Target, a bacterial DUF2958 domain-containing protein: MKTDLNMQKNNDSRAEQGSSTARTQECATKTNRLITSELQKRLADYPLYSQDGKHKDALCIAVFYLGNIRWYIMEGQQEGNDFTLYGIVTGLQETEYGYQSVTEMESITYDASEYGLGTLRIEQDKDFKPCTLAEIEDAELQAFLSRLYDKD

Starting design, a 90-residue minibinder: MKNRFWDAEEMQKITKDVIDKFLSNDLDNEETAKKTLEEGREDLKELMEELAKKYPVDEYTFKSPFKIHWEIIKIVFKSALKKKKKKKKK

The predicted pose of the binder on its target:
Amino acid sequence: MKTDLNMQKNNDSRAEQGSSTARTQECATKTNRLITSELQKRLADYPLYSQDGKHKDALCIAVFYLGNIRWYIMEGQQEGNDFTLYGIVTGLQETEYGYQSVTEMESITYDASEYGLGTLRIEQDKDFKPCTLAEIEDAELQAFLSRLYDKD
Amino acid sequence: MKNRFWDAEEMQKITKDVIDKFLSNDLDNEETAKKTLEEGREDLKELMEELAKKYPVDEYTFKSPFKIHWEIIKIVFKSALKKKKKKKKK
């Protein structure tokens, strides 16, 4: 019925402490379109929870997009056969922090070839250079950060 | 595993059905195109609510797969409107 949400989170990534080193070659081979080798290298220094408390000074490592939607990625780590990202999403009516599964992001595709548009899907902005959240030119994002962190 | 937040193949079918319905309307008339968009948004919202009963929606970290697929629909719709307006130009 009602479950303690924290219990499901705790079952996730800490059960397999003795085998974390052996998986490196398999994970590198399973790199997908969104999690390039370059992005994996950057995220190695920013695992989940690593930027807690940094607020606007947190570093944005990568940006994903689809149309007007933006995912500002701050942290990430491999979890089993998937990769979990953490960041802020804009362009979805409300701006919010959230976790994202790369497998689920890759599953969001639409074959629009019959309309002359090819395949529509989430893409990584390959020209993006890491910078702090405060430095990002997105008015929706900056308004969100001000509401959370600026004093009246 | 196979019952994550929503079935990707089913979402693709629903998105296509909504797009095909939009493109079957007269998009040359601005009032009709606007009304089609509003009705299509409500139709998609209702379909997504029914899908949420079959799939555990609260497991999806984006919280609103409806809005992501609506963005896809808008991209296709804008492309179709551009093609119609080019046909009307003199």
């Amino acid at each position: 019925m009602k479950t303690d949400l924290n219990m499901q989170k705790n079952n996730d990534s800490r059960a397999e402490q003795g085998s974390s080193t052996a998986r490196t070659q398999e994970c590198a081979t399973k790199t997908n379109r969104l999690i390039t080798s370059e992005l994996q290298k950057r995220l190695a220094d920013y695992p989940l929870y690593s930027q807690d408390g940094k607020h606007k000074d947190a570093l944005c490592i990568a940006v994903f997009y689809l149309g007007n939607i933006r995912w500002y990625i701050m942290e990430g780590q491999q979890e089993g056969n998937d990769f979990t990202l953490y960041g802020i999403v804009t362009g979805l009516q409300e701006t919010e922090y959230g976790y994202q599964s790369v497998t689920e992001m890759e599953s969001i595709t639409y074959d629009a070839s019959e309309y002359g548009l090819g395949t529509l899907r989430i893409e990584q902005d390959k020209d993006f250079k890491p910078c702090t959240l405060a430095e990002i030119e997105d008015a929706e994002l900056q308004a969100f950060l001000s509401r959370l962190y600026d004093k009246d | 595993m196979k019952n994550r937040f929503w079935d990707a193949e089913e979402m693709q079918k629903i998105t296509k059905d909504v797009i095909d319905k939009f493109l079957s309307n007269d998009l040359d008339n601005e009032e009709t195109a606007k009304k089609t968009l509003e009705e299509g948004r409500e139709d998609l919202k209702e379909l997504m609510e029914e899908l949420a009963k079959k799939y555990p929606v609260d497991e999806y970290t984006f919280k609103s797969p409806f809005k992501i697929h609506w963005e896809i629909i808008k991209i296709v719709f804008k492309s179709a409107l551009k093609k119609k307006k080019k046909k009307k130009k003199k």

The site combines nonpolar and aromatic target residues, including Leu66, Ile108, Tyr110, Tyr115, Leu117 and Leu120, with the target's acidic Glu114 and its Gly67–Asn68 loop. Binder helix 1 lies against the two tyrosines, while helix 3 runs across the site from target Leu92 to target Leu117.

Every structure and binding effect described here is computed, not measured. Each trial makes substitutions in the incumbent, the best binder so far, and is judged against it. Residues belong to the binder unless identified as the target's.

## Trial 1: position 16

The substitution p.Lys16Ser increases predicted affinity. In helix 1, Lys16 rests against target Tyr110 and forms a salt bridge with target Glu114. The much shorter serine gives up both interactions and instead hydrogen-bonds to that tyrosine. An exposed salt bridge can be worth little because water competes for both charges, although these contacts alone do not establish why the exchange helps. Ser16 is carried forward.

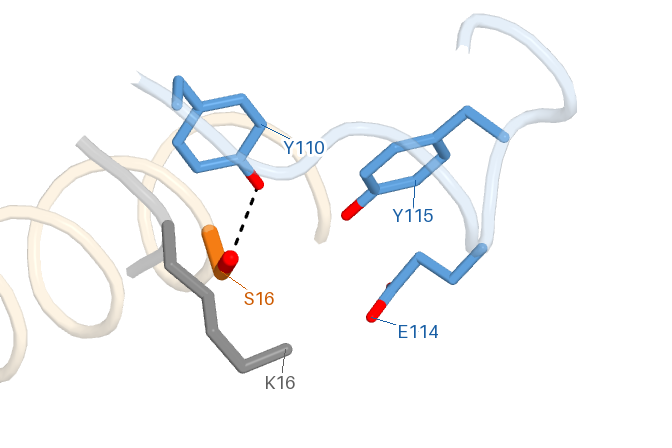
The site of p.Lys16Ser, with the old side chain in gray, the new one in orange, and target Tyr110, Glu114 and Tyr115 in blue. Throughout, dashed lines are the polar contacts of just the one model drawn; the text counts only contacts that most of the models share.

## Trial 2: positions 5 and 71

With p.Phe5Tyr and p.Glu71Asp, the design ranks far lower. The loop residue Tyr5 keeps the contact with target Glu104, reaches target Thr103 and adds hydrogen bonds to target Asp82 and Ser101. In helix 3, Asp71 meets target Ile69 and Leu92 but loses the glutamate's contact with target Gly67 and its hydrogen bond to the backbone of target Asn68. Ile75 also leaves target Leu120. Aspartate may be too short to reach that backbone, though either substitution could be responsible. Neither is kept.

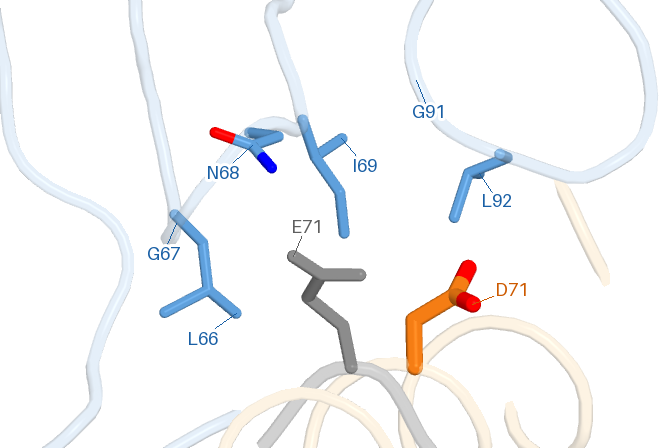
The substitution p.Glu71Asp beside target Gly67, Asn68, Ile69 and Leu92.

## Trial 3: positions 4, 20, 67 and 71

The combination of p.Arg4Phe, p.Asp20Pro, p.Lys67Leu and p.Glu71Tyr is predicted to bind worse. Position 4 has no lasting target contact in either form. Leu67 adds target Gln93 to its neighbors, and Tyr71 preserves the bond to the backbone of target Asn68. Pro20, however, loses the hydrogen bond to target Tyr115, and the binder shifts. Proline lacks the amide hydrogen that a helix relies on, making it a plausible but unproven cause. The incumbent stands.

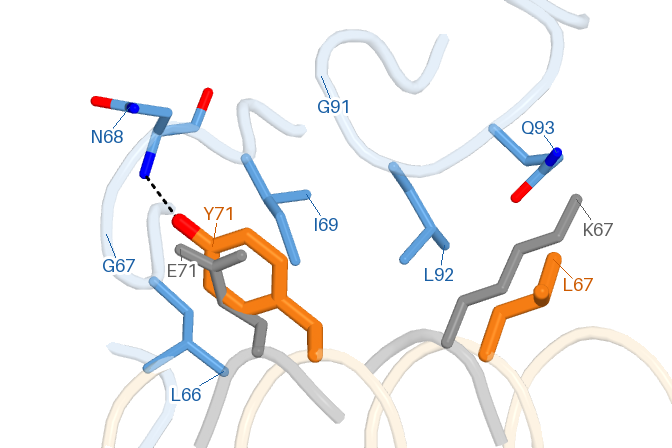
The substitutions p.Glu71Tyr and p.Lys67Leu near target Leu66, Asn68, Leu92 and Gln93.

## Trial 4: position 72

Predicted affinity decreases with p.Ile72Val. From helix 3, isoleucine touches both target Leu66 and target Tyr110, whereas valine reaches only the tyrosine. The two side chains are both branched and nonpolar and differ by a single carbon, which suggests that filling this space matters. Ile72 stays.

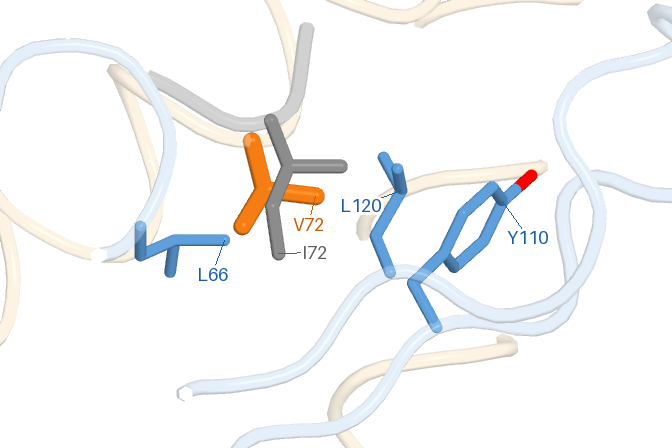
The substitution p.Ile72Val among target Leu66, Tyr110 and Leu120.

## Trial 5: position 12

The p.Gln12Lys variant ranks about level with the incumbent. Gln12 lies against target Tyr110 and Asp111 and hydrogen-bonds to the latter's backbone; lysine bonds to target Thr109 instead. As the binder repositions, Ile19 leaves target Tyr115, Ser79 gains a bond to that residue's backbone, and Asp20 moves away from the like charge of target Glu114. Gains and losses may cancel. Gln12 is retained.

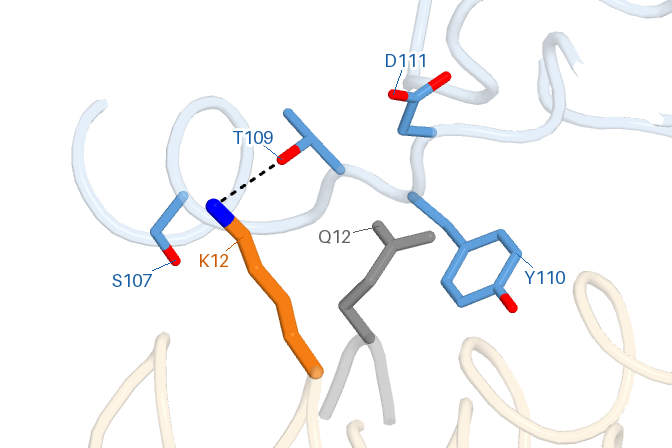
The substitution p.Gln12Lys alongside target Thr109, Tyr110 and Asp111.

## Trial 6: positions 4, 20, 23 and 79

Together, p.Arg4Lys, p.Asp20Tyr, p.Leu23Met and p.Ser79Trp make the design far less likely to bind, by the model. In the incumbent, Asp20 and Leu23 engage target Tyr115, Ser79 touches target Leu117, and Arg4 has no regular partner. The variant cannot be placed reliably, so its contacts are unknown. Two new aromatic side chains might crowd this end of the site, but no single cause is isolated. All four are discarded.

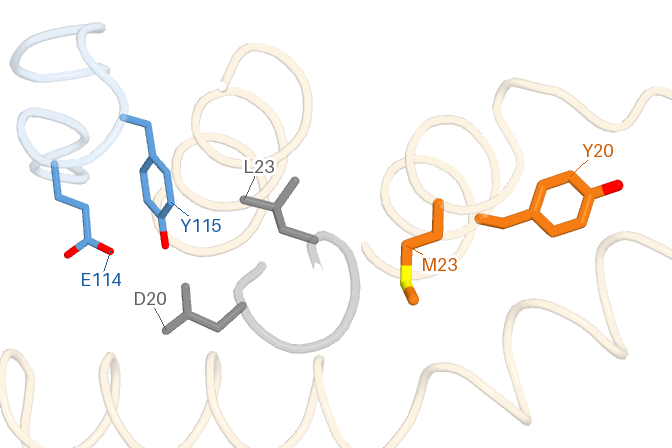
The substitutions p.Leu23Met and p.Asp20Tyr, laid onto the incumbent's pose near target Glu114 and Tyr115.

## Trial 7: position 4

Predicted affinity is essentially unchanged by p.Arg4Gln. Neither arginine nor glutamine holds a consistent contact with the target from this loop position, so the positive charge appears to contribute little. The incumbent keeps Arg4.

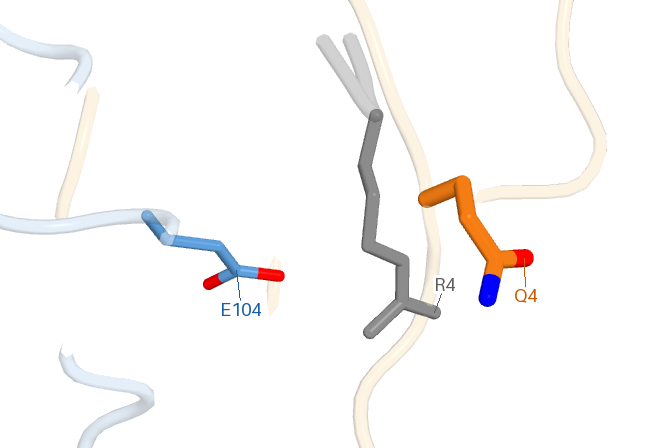
The substitution p.Arg4Gln, shown with target Glu104.

## Trial 8: position 76

The design ranks lower with p.Val76Phe. In helix 3, valine fits against target Tyr115 and Leu117. Phenylalanine meets target Tyr110, Ala112 and Leu120 instead, and the binder moves. Arg4 gains a salt bridge with target Glu79, Gln12 changes backbone partners, and Ser16 loses its hydrogen bond. The ring seems too bulky for the original arrangement, and the new contacts apparently do not compensate. Val76 remains.

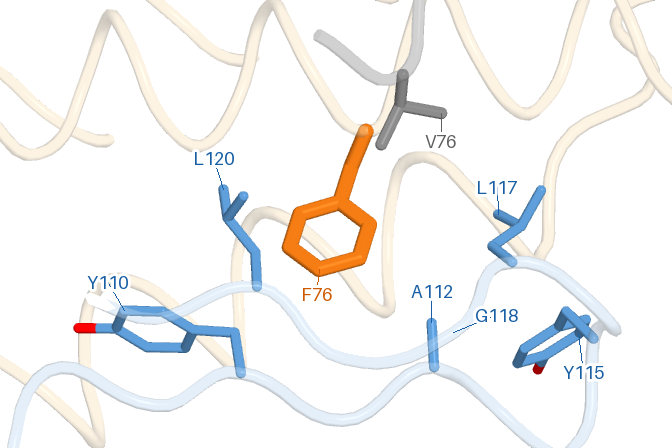
The substitution p.Val76Phe amid target Tyr110, Ala112, Tyr115, Leu117 and Leu120.

## Trial 9: positions 58 and 64

Pairing p.Asp58Ser with p.Ser64Arg produces a large increase in predicted affinity. Loop position 58 has no stable target contact before or after. Ser64 has none either, but the longer arginine extends from helix 3 to form a salt bridge with target Glu104 and hydrogen bonds to target Gln100 and the backbone of target Tyr99. Elsewhere, Glu71 loses touch with target Gly67.

The arginine contacts are a tempting explanation, yet removing Asp58 also makes the binder less negative, which may suit an acidic target. This trial cannot separate the two effects. Both substitutions enter the incumbent.

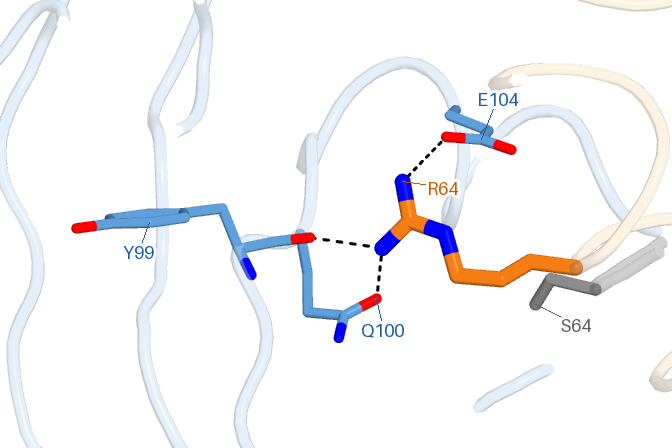
The substitution p.Ser64Arg facing target Tyr99, Gln100 and Glu104.

## Trial 10: positions 12, 65, 71 and 76

A variant carrying p.Gln12Met, p.Pro65Ser, p.Glu71Leu and p.Val76Trp is predicted to bind far worse. No dependable bound arrangement emerges, so only the old contacts offer clues. Methionine and leucine cannot reproduce the polar side-chain bonding available to Gln12 and Glu71 at the target backbone. Tryptophan is also larger than the phenylalanine that fared poorly at position 76, while Pro65 has only glancing contacts to lose. Several changes may contribute, and none is adopted.

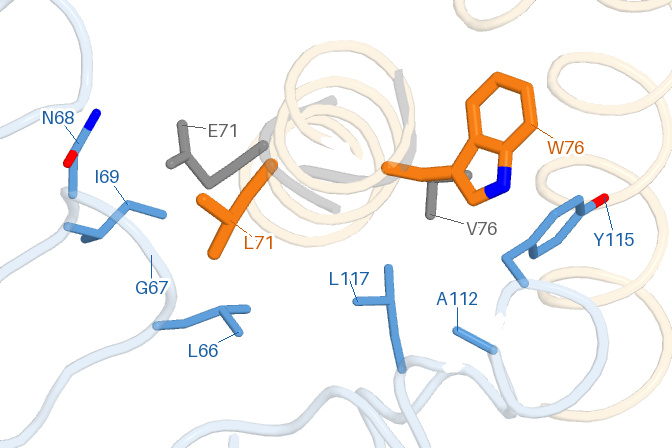
The substitutions p.Val76Trp and p.Glu71Leu, laid onto the incumbent's pose near target Asn68, Ile69, Tyr115 and Leu117.

## Trial 11: positions 52, 60, 65 and 67

With p.Ala52Arg, p.Tyr60Lys, p.Pro65Asn and p.Lys67Glu, the design ranks higher. Position 52, in helix 2, makes no lasting target contact, and Lys60 gives up a hydrogen bond to the backbone of target Tyr99. Where Pro65 only grazes target Glu104 and Ile108, Asn65 hydrogen-bonds to that glutamate. Position 67 stays against target Leu92 despite its reversed charge.

Glu71 now settles against target Gly67 and Asn68, while Arg64 keeps only its salt bridge. Replacing proline may benefit helix 3 as well as add a polar contact, but the credit belongs to the group. All four are carried forward.

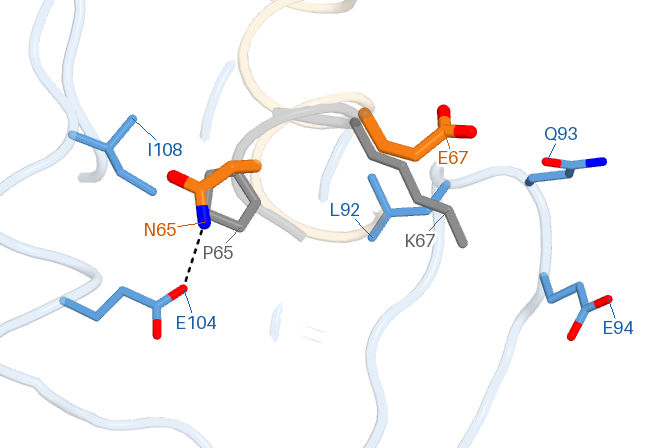
The substitutions p.Lys67Glu and p.Pro65Asn with target Leu92, Gln93, Glu104 and Ile108.

## Trial 12: positions 23, 64, 65 and 79

Introducing p.Leu23Ala, p.Arg64Ile, p.Asn65Met and p.Ser79Ala decreases predicted affinity. Ala23 no longer reaches target Tyr115, although Ala79 touches both that ring and target Leu117. Ile64 and Met65 find target Leu92 and Ile108, respectively, abandoning the polar bonds to target Glu104. Gln12 also loses target Asp111. The added nonpolar contacts seem not to repay these losses, and the incumbent is unchanged.

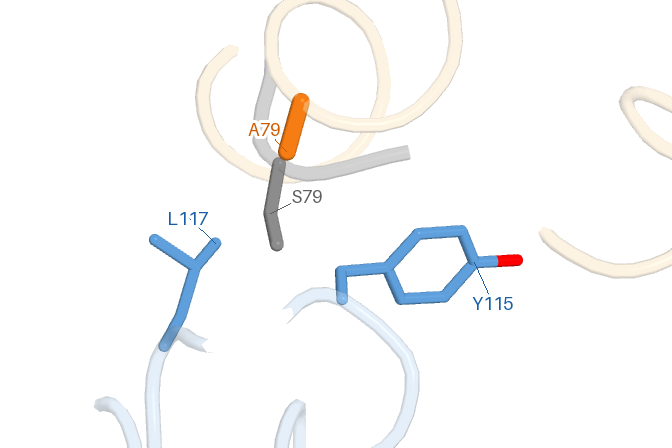
The substitution p.Ser79Ala next to target Tyr115 and Leu117.

## Trial 13: position 64

By the model, p.Arg64Lys leaves the design about as likely to bind. Lysine preserves the salt bridge with target Glu104 and adds a hydrogen bond to target Gln100, while Trp6 gains one to target Ser107. The extra bonds bring no evident advantage, and Arg64 stays.

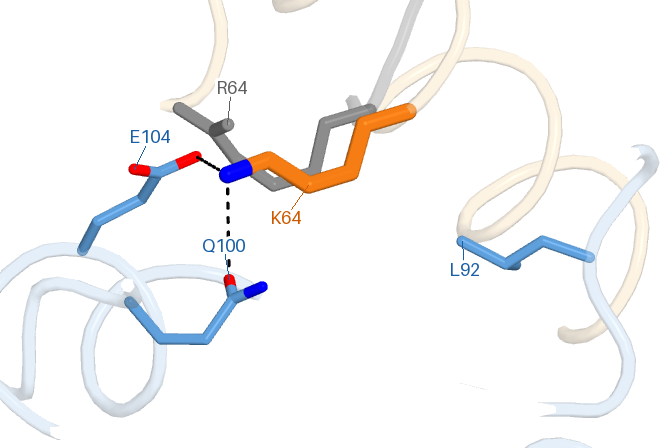
The substitution p.Arg64Lys near target Leu92, Gln100 and Glu104.

## Trial 14: position 16

The ranking holds roughly steady with p.Ser16Gly. Glycine has no hydroxyl to bond with target Tyr110 and merely brushes it. The serine hydrogen bond therefore appears dispensable in this incumbent, which cautions against using it to explain trial 1. Ser16 is retained.

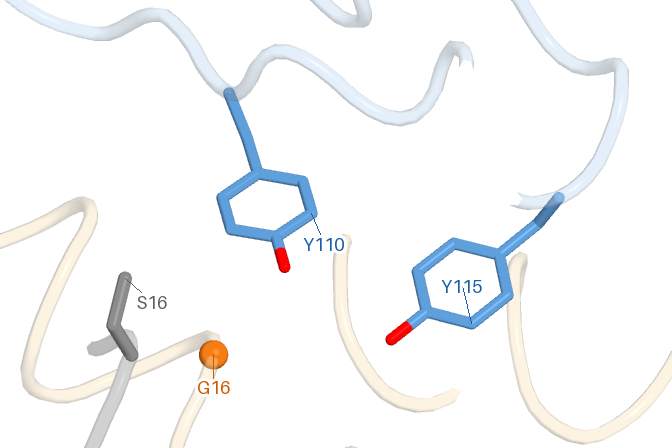
The substitution p.Ser16Gly beside target Tyr110 and Tyr115.

## Trial 15: positions 12 and 16

The double variant p.Gln12Asn and p.Ser16Lys is predicted to bind about equally well. Asn12 stays against target Tyr110 and bonds to the target backbone at Thr109 instead of Asp111. The restored Lys16 only skims target Tyr110 and Glu114, without its original salt bridge. Asp20 loses both its bond to target Tyr115 and its proximity to target Glu114. Lysine carries no clear net cost here, unlike in the starting design, so its effect may depend on the surrounding sequence. Neither change is kept.

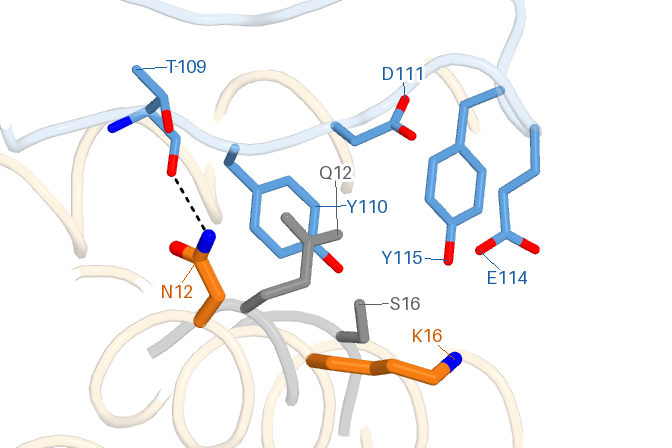
The substitutions p.Gln12Asn and p.Ser16Lys along target Thr109, Tyr110, Asp111 and Glu114.

## Trial 16: position 64

On its own, p.Arg64Ile makes little difference to predicted affinity. Isoleucine loses the salt bridge and makes only faint contact with target Gln100 and Glu104. Its neighbors may compensate: Lys60 bonds to the backbone of target Tyr99, Thr61 bonds to target Glu104, and Lys63 pairs with target Glu96. The decline in trial 12 thus probably involves the other substitutions, alone or in combination with this one. The incumbent stands.

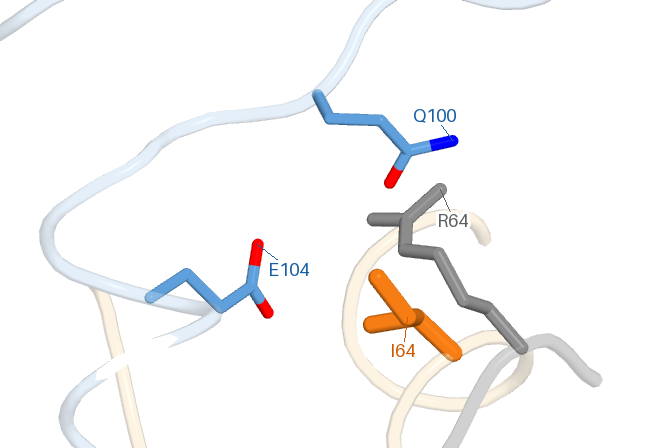
The substitution p.Arg64Ile opposite target Gln100 and Glu104.

## The resulting design

The best design is the incumbent from trial 11: MKNRFWDAEEMQKITSDVIDKFLSNDLDNEETAKKTLEEGREDLKELMEELRKKYPVSEKTFKRNFEIHWEIIKIVFKSALKKKKKKKKK

It carries p.Lys16Ser, p.Ala52Arg, p.Asp58Ser, p.Tyr60Lys, p.Ser64Arg, p.Pro65Asn and p.Lys67Glu. It ranks far higher than the starting design, and its interface is predicted with confidence.

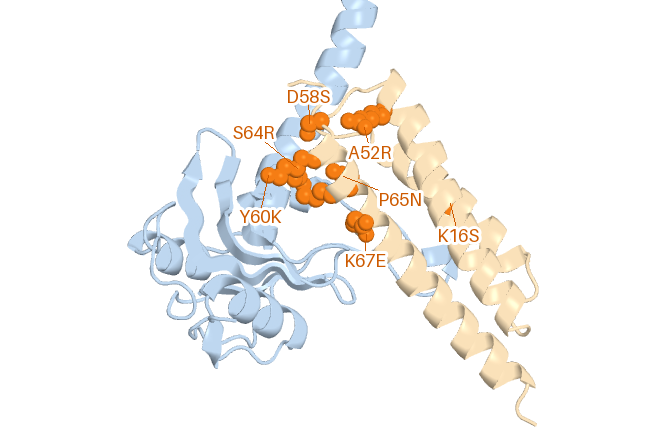
The final complex, with the target in pale blue, the binder in pale orange, and side chains that differ from the start as orange spheres.

The predictions favor a closely fitted nonpolar face on helix 3. Ile68 meets target Trp71 and Ile108, while Ile72, Ile75 and Val76 cover target Leu66, Tyr110, Tyr115, Leu117 and Leu120. Size matters in both directions, with isoleucine preferred to valine at 72 and valine to phenylalanine at 76. From helix 1, Thr15, Ile19 and Leu23 lie against the target's Tyr110 and Tyr115.

Around this face, the favored designs place polar side chains: Glu71 at the backbone of target Asn68, Gln12 at that of target Asp111, and Arg64 and Asn65 at target Glu104. A partner for that glutamate appears useful, although position 64 need not supply it and accepts lysine or isoleucine. A small residue suits position 16, and positions 4 and 12 tolerate some polar alternatives.

Changes to avoid, on the weaker evidence of combined substitutions, include proline at 20, aspartate or leucine at 71, bulky aromatics near target Tyr115 and Leu117, and nonpolar residues at both 64 and 65.